# Designing a minibinder for a PsbP C-terminal domain-containing protein

The target was a PsbP C-terminal domain-containing protein from Cytophagia.

Target sequence: MKAFLPMLAIFLFVHPKPRKGEFSTEHFTLAYPEEWVVRPVENTTKVNLILETEKFSIWSPLKPDEDRRVLKLTIPSTIYYKKSPSIKKINNEIWKGAKRKLVEPERVSSEQGERDGVSYIKTVVTSQVGFGFETTEYYVFSINDTPYVLYMTTSRKDYDKQSQAWSQIWSDINFQ

Starting binder sequence: SDEEEKLFKKYKKKPAFDSFMAFVAKKIGKSPKLSEEEKKELFKKLLKSGKFAEALREFFFGGDSSDDDVDLSDLA

Folding the sequences together gives this model.
């Protein structure tokens, strides 16, 4: 019995963790599950909810019992804002874009925070997509005057199941 | 159905609607220049397919075309 328990404990203690992929900018590193699909981005400025340059896009694998999760990193266009815009101004402009472009948008929450010296705003928006609803969670933050928006989107029905995983992705960002 | 028609009217009012329908048409090898009736028919097919949400995500958040894009060929 004692020999079995130590072996079991050792086995459980050293059980391999899932592998993670990484994406880095000059200011931070983001980790994501390795099985997610990295999508090519044009690295050009275009109009999504706001005028922004897409830097990184990753999509969860399609599964029968789960809608895909999309993670996208952008840099808002500074030409569009004409000055170094605050994260509050960027956050407000994204909501204006959502009101213009999405069907039945609702801003569920908007919260300011700080971690590791980086101020951010986390906003949750729902909108109608076909017969269902989609939840988009986005973080607006700035590092050394470079603004970033991290969008995380999935179906509303799956959001509650996935919210801990989304929080973990944000919490695992390594600010440099 | 009445629900599909009501949804069509909601989406038709949005500034990106025509661009979205053109995006869908291109994905299935059709002309992006759709009549209003063609847009309505394609829209309703997309709703019935269960692929509407994924197509819209790819339209707003997707980059270049990818092998992992949603397969819309059943709408052709």
């Amino acid at each position: 019995m004692k020999a079995f328990l130590p072996m079991l404990a050792i086995f459980l203690f050293v059980h391999p963790k899932p592998r993670k992929g990484e994406f880095s900018t000059e200011h931070f590193t983001l980790a994501y599950p390795e099985e997610w699909v990295v999508r090519p981005v044009e690295n050009t400025t275009k109009v999504n909810l706001i005028l922004e340059t897409e830097k990184f896009s990753i999509w969860s694998p399609l599964k029968p019992d789960e809608d895909r999760r999309v993670l996208k990193l952008t840099i808002p266009s500074t030409i569009y804002y004409k000055k170094s815009p605050s994260i509050k101004k960027i956050n407000n402009e994204i909501w204006k874009g959502a009101k213009r472009k999405l069907v039945e948008p609702e801003r569920v929450s908007s919260e300011q925070g700080e971690r590791d010296g980086v101020s951010y705003i986390k906003t949750v928006v729902t909108s109608q997509v076909g017969f269902g609803f989609e939840t988009t969670e986005y973080y607006v933050f700035s590092i050394n005057d470079t603004p970033y928006v991290l969008y995380m989107t999935t179906s509303r029905k799956d959001y509650d199941k996935q919210s801990q995983a989304w929080s973990q992705i944000w919490s695992d960002i390594n600010f440099q | 159905s009445d629900e599909e028609e009501k949804l069509f009217k909601k989406y038709k009012k949005k500034p990106a609607f025509d661009s979205f329908m053109a995006f869908v048409a291109k994905k299935i090898g059709k002309s992006p220049k759709l009549s209003e009736e063609e847009k309505k028919e394609l829209f309703k097919k997309l709703l019935k397919s269960g692929k509407f949400a994924e197509a819209l995500r790819e339209f707003f958040f997707g980059g270049d075309s990818s092998d992992d894009d949603v397969d819309l060929s059943d709408l052709a």

All structures and binding outcomes here came from computation, and none was measured.

## Helices 1 and 3 against the target's loops

The first variant changed K to V at position 10 and L to I at position 56, and was predicted to be strongly deleterious. In helix 1, K10 had packed against target V103, formed a salt bridge with E104 and hydrogen-bonded to Q128. In helix 4, L56 had rested on target V129. No reliable binding pose emerged, but valine cannot supply lysine's polar contacts, and both replacements are β-branched, which can strain helices.

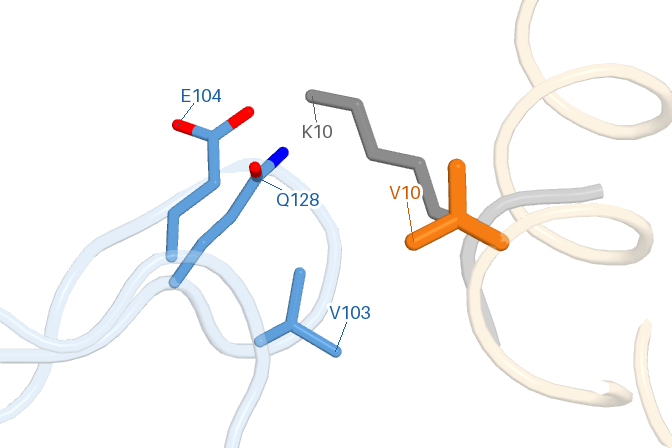
K to V at position 10 near target V103, E104 and Q128, with the old side chain gray, the new one orange and target residues blue. Dashes in these pictures mark polar contacts in a single prediction; some don't hold up in repeat predictions, and the text doesn't count them.

Changing L to T at position 7 and L to F at position 47 was also predicted to be strongly deleterious. These leucines, in helices 1 and 3, had both covered target G130 and F131. The new complex was too uncertain to interpret, though threonine may have offered too little nonpolar surface, or phenylalanine too much bulk.

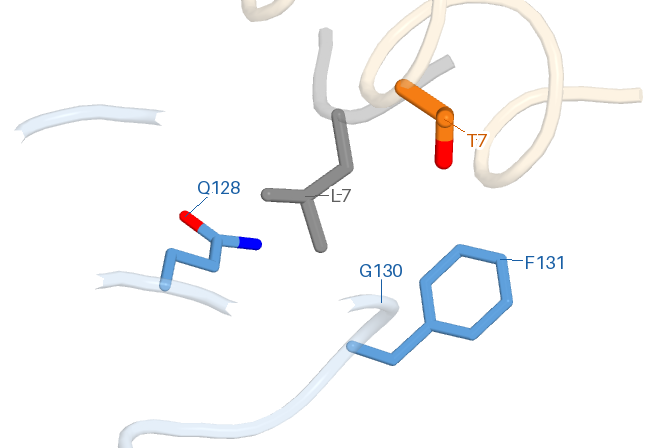
L to T at position 7, with target Q128, G130 and F131.

## Helix 4 and the target's sheet

A variant with E to Q at position 54 and F to Y at position 60 was predicted to be highly deleterious. E54 had formed a salt bridge with target R68, while F60 had lain against target K101. Glutamine removed the charge and tyrosine added a hydroxyl, but without a dependable pose neither could be singled out.

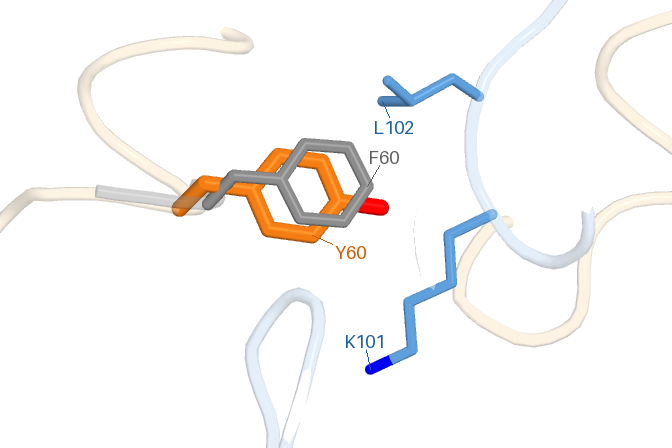
F to Y at position 60 beside target K101 and L102.

F to L at position 52, with A to Q at position 53, likewise had a strongly deleterious predicted effect. F52 had covered target V129 and G130, and A53 had also touched V129. The variant could not be placed with confidence. Losing a flat ring and adding a long polar side chain may both have suited this nonpolar patch poorly.

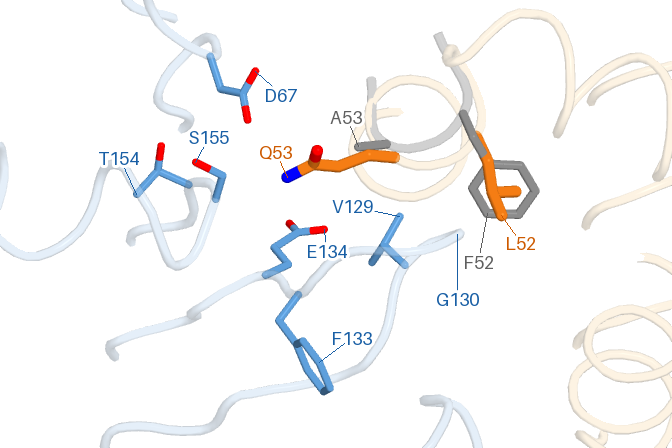
F to L at position 52 and A to Q at position 53, near target V129, G130, F133 and E134.

Next, E to D at position 58 and F to L at position 60 were predicted to be markedly deleterious. E58 had paired with target R39 and packed against W59. Both substitutions reduced reach, possibly weakening those contacts and the one between F60 and target K101, although no trustworthy pose was available to confirm it.

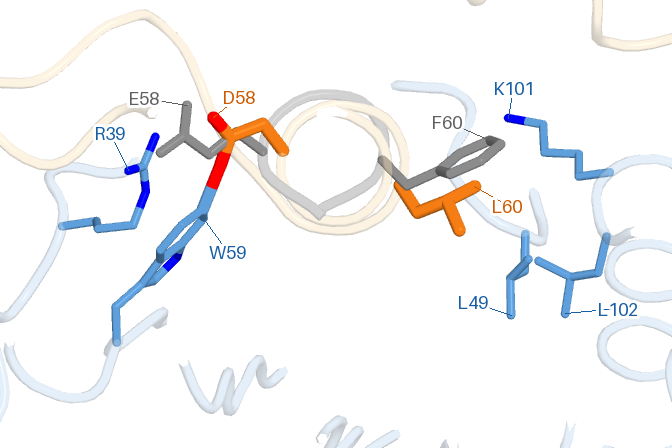
E to D at position 58 and F to L at position 60, with target R39, L49, W59, K101 and L102.

## Helix 1, helix 4 and the acidic tail

Combining K to E at position 10 with F to Y at position 60 was predicted to be strongly deleterious. The binding mode was unresolved, but the charge reversal plausibly turned the attraction to target E104 into repulsion. The tyrosine, replacing the ring against target K101, could also have contributed.

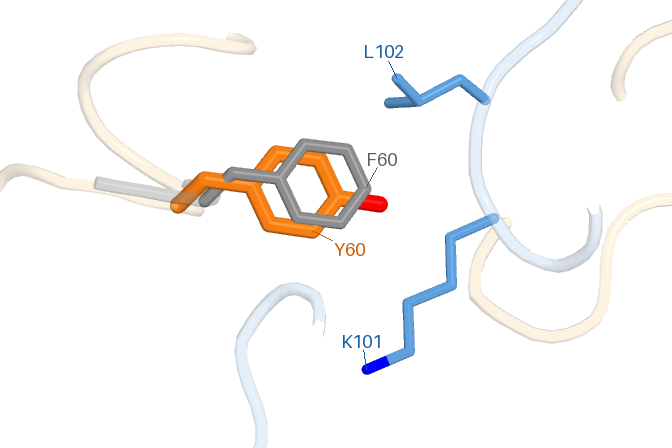
F to Y at position 60 near target K101 and L102, with the variant overlaid on the parent's pose.

The prediction for Y to T at position 11 with D to E at position 69 was again severely deleterious. Y11 had packed on target V103 and hydrogen-bonded to the backbone of Q128 and G130, a span probably beyond threonine. In the tail, glutamate retained the charge that D69 had offered target R39, but no credible pose showed whether that bridge survived.

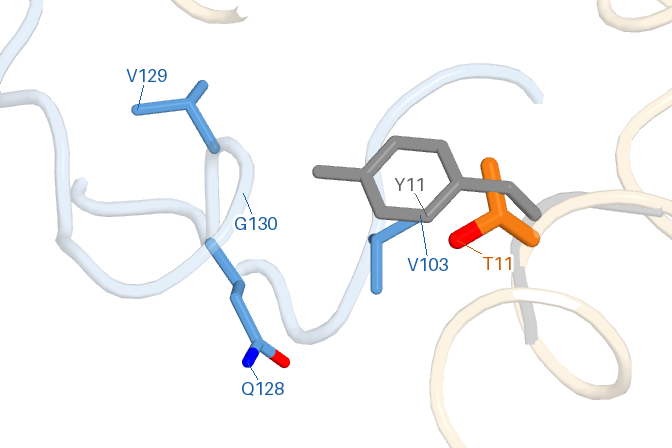
Y to T at position 11 near target V103, Q128, V129 and G130, with the variant overlaid on the parent's pose.

E to D at position 58 and S to F at position 66 were predicted to be deleterious. Position 66, in the tail, had touched only target R39, and now spread across V37 through P40. However, D58 lost the R39 salt bridge while staying against target W59. Binder E54 also lost target R68, and binder P15 lost R100. The extra packing apparently did not compensate.

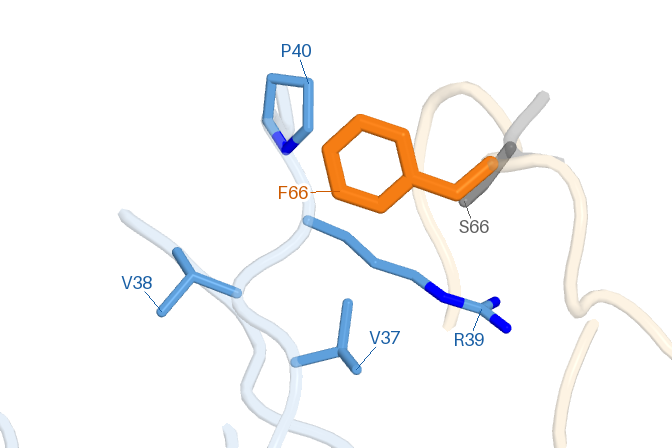
S to F at position 66 against target V37, V38, R39 and P40.

A variant carrying L to V at position 7 and K to I at position 10 was predicted to be strongly deleterious and had no convincing pose. Valine shortened the side chain facing target G130 and F131, and isoleucine could not reproduce the bonds to target E104 and Q128. Their β-branching may also have unsettled helix 1.

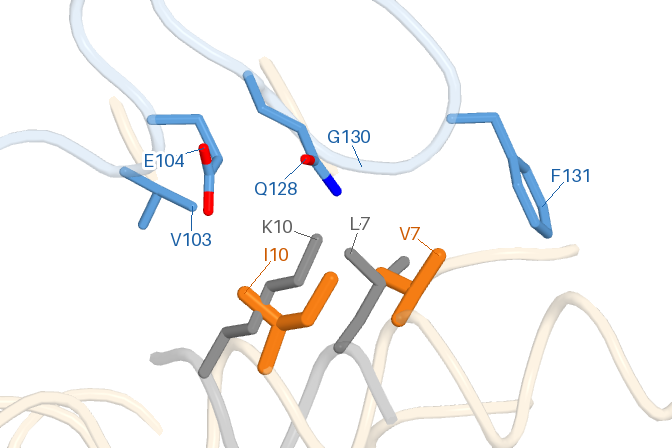
L to V at position 7 and K to I at position 10, near target V103, E104, Q128, G130 and F131.

F to Y at position 52 together with R to E at position 57 was predicted to be highly deleterious. R57 had lain across target W59 and V70 and formed a salt bridge with E134, which glutamate would be expected to repel. Tyrosine brought a hydroxyl toward the target's V129 patch. The pose was too uncertain to separate these possibilities.

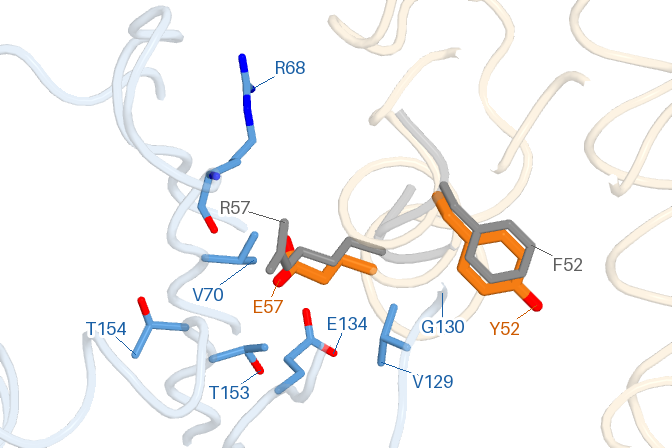
F to Y at position 52 and R to E at position 57, near target R68, V70, V129, G130 and E134.

Substituting E to S at position 58 and D to F at position 64 was predicted to be deleterious. D64, in the tail, had sat close to the like charge of target E42, whereas F64 packed on target R39. S58 made no consistent contact, giving up both R39 and W59, and binder positions 53, 54 and 66 also lost packing. These losses probably outweighed any relief of repulsion.

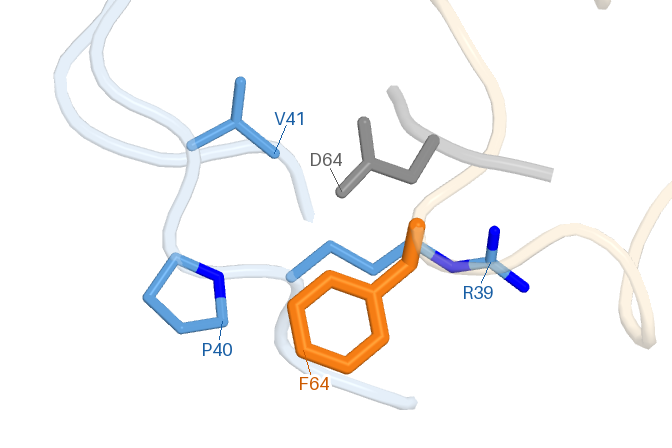
D to F at position 64 near target R39, P40 and V41, with the old binder overlaid on the new pose.

## Around the target's V129 and K101

E to D at position 54 with L to F at position 56 was predicted to be beneficial. D54 only grazed target L62 and R68, so the old salt bridge there appeared dispensable. F56 stayed on target V129, although binder A53 left it. Binder K14, R57 and F60 gained packing against target K101, R68 and L102, respectively. The larger ring may have seated helix 4 better, but neither substitution was tested alone. This variant became the parent sequence.

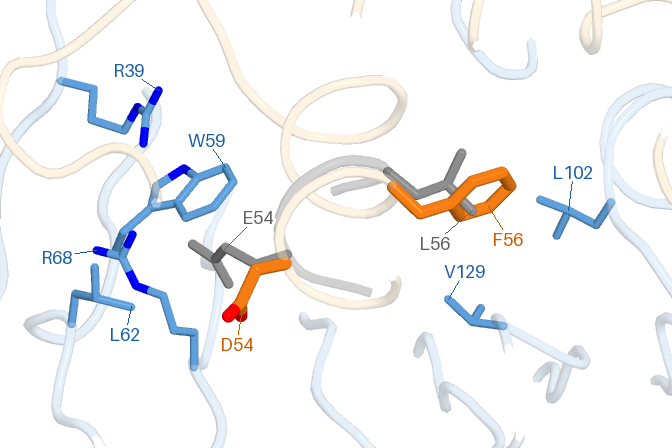
E to D at position 54 and L to F at position 56, with target L62, R68, L102 and V129.

On that background, A to L at position 16 and D to N at position 64 were predicted to be beneficial. In helix 2, A16 had made no lasting contact, whereas L16 reached target K101, whose long aliphatic stem can accept nonpolar packing. N64, like the aspartate, only brushed target E42, but carried no repelling charge. Binder P15 gained target K101 as K14 left it, F60 traded K101 for target L49, and R57 lost target V70. Either substitution could have helped, and both were carried into the parent sequence.

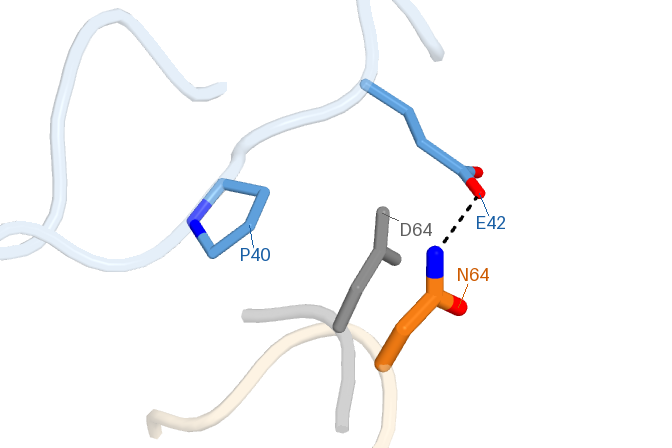
D to N at position 64 beside target P40 and E42.

P to A at position 15 plus F to Y at position 52 was predicted to be strongly deleterious. P15, in the loop after helix 1, had packed against target R100 and K101, and alanine may have loosened that loop. Tyrosine again altered the ring over target V129 and G130. No reliable pose remained to distinguish their effects.

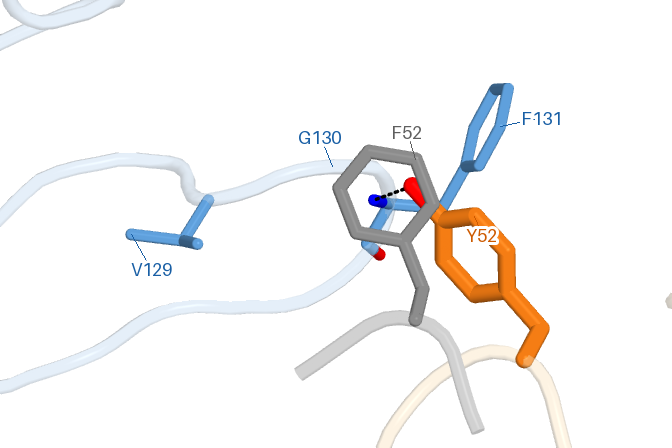
F to Y at position 52 near target V129, G130 and F131.

## The aromatic contacts and their neighbors

With K to R at position 10 and F to N at position 60, the predicted effect was deleterious. R10 kept the contacts with target V103 and Q128, but touched E104 without a salt bridge. F60 had packed on target L49 and L102, whereas N60 only skimmed N48, K72 and L102. A small amide was probably a poor replacement between those leucines.

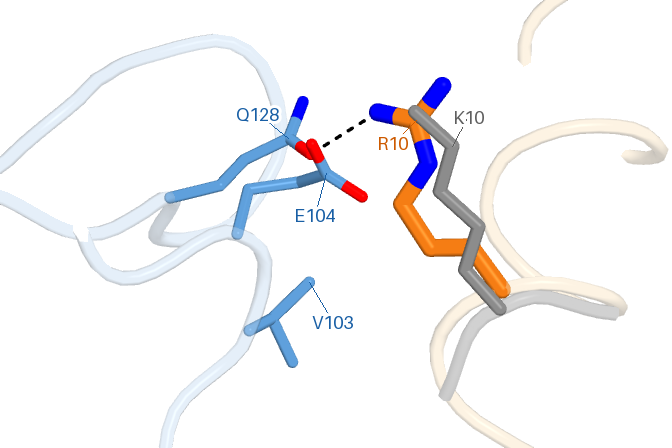
K to R at position 10, with target V103, E104 and Q128.

L to F at position 16 and F to I at position 52 were predicted to be strongly deleterious. F16 still touched target K101, but neighboring P15 lost both R100 and K101, and binder F60 lost target L49. I52 retained target G130 but not V129. Crowding at position 16, thinner coverage at position 52, or both could have been responsible.

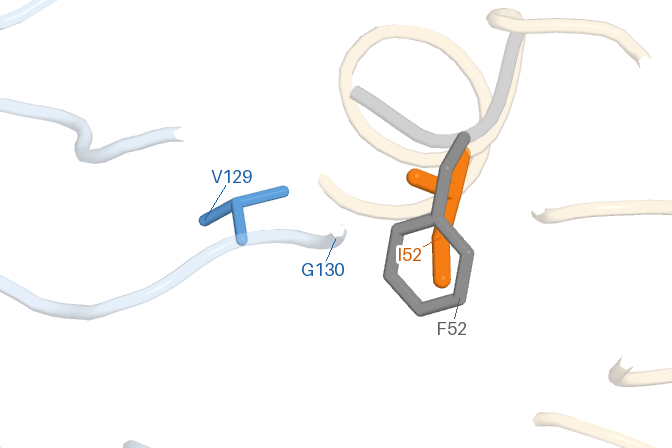
F to I at position 52 beside target V129 and G130.

Pairing K to R at position 10 with F to L at position 61 was predicted to be neutral. This time R10 preserved the salt bridge to target E104 along with the other contacts. L61, in helix 4, still packed on target W59, V70 and T153, and kept the backbone hydrogen bond to K72 while losing its packing there. Arginine thus appeared tolerable, pointing toward N60 as the earlier liability. The parent sequence was retained.

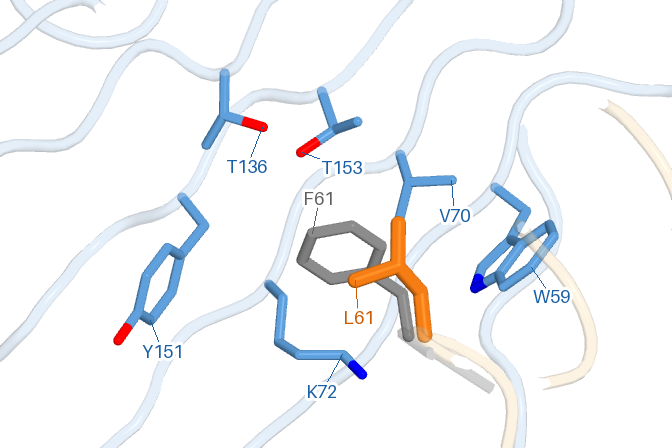
F to L at position 61, with target W59, V70, K72, T136, Y151 and T153.

Y to L at position 11 and E to Q at position 58 were predicted to be strongly deleterious. L11 kept target V103 but lost the hydrogen bonds to the Q128 and G130 backbone. Q58 stayed on target W59 but lost the salt bridge, which in this parent was with R68. Binder K14 also lost its bond to the target's K99 backbone. Nonpolar packing apparently could not replace these polar contacts.

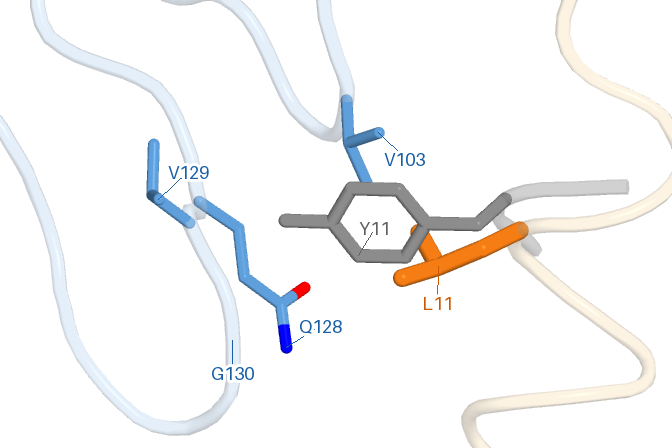
Y to L at position 11 near target V103, Q128, V129 and G130.

## What this target wants from a binder

The best design carried A to L at position 16, E to D at position 54, L to F at position 56 and D to N at position 64. It was predicted to be far better than the start, with a confidently modelled interface.

Final binder sequence: SDEEEKLFKKYKKKPLFDSFMAFVAKKIGKSPKLSEEEKKELFKKLLKSGKFADAFREFFFGGNSSDDDVDLSDLA

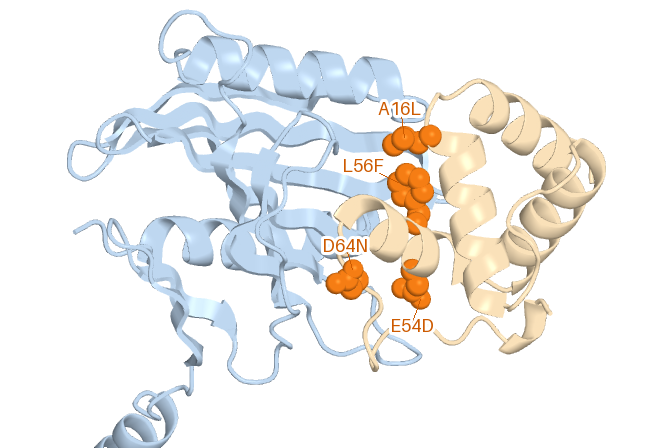
The final complex, with the target pale blue, the binder pale orange and side chains that differ from the start as orange spheres.

Because substitutions came in pairs, single-position preferences remained inferences. The predictions favored nonpolar coverage of the target's V129 to F131 stretch by binder L7, L47, F52 and F56. Binder P15 and L16 suited the target's R100 and K101, and F60 suited L49 and L102. Position 61 accepted phenylalanine or leucine against target W59.

Among polar contacts, they favored lysine or arginine at position 10 for target E104, Y11 for the Q128 and G130 backbone, K14 for the K99 and L102 backbone, and R57 for E134. Binder E58, D68 and D69 supplied negative charge to the target's R39 and R68 region, while a neutral residue at position 64 may have suited E42.

The predictions argued against reversing the charge at positions 10 or 57, shortening or neutralizing E58, shrinking L7 or Y11, and replacing F52 or F60, even with tyrosine.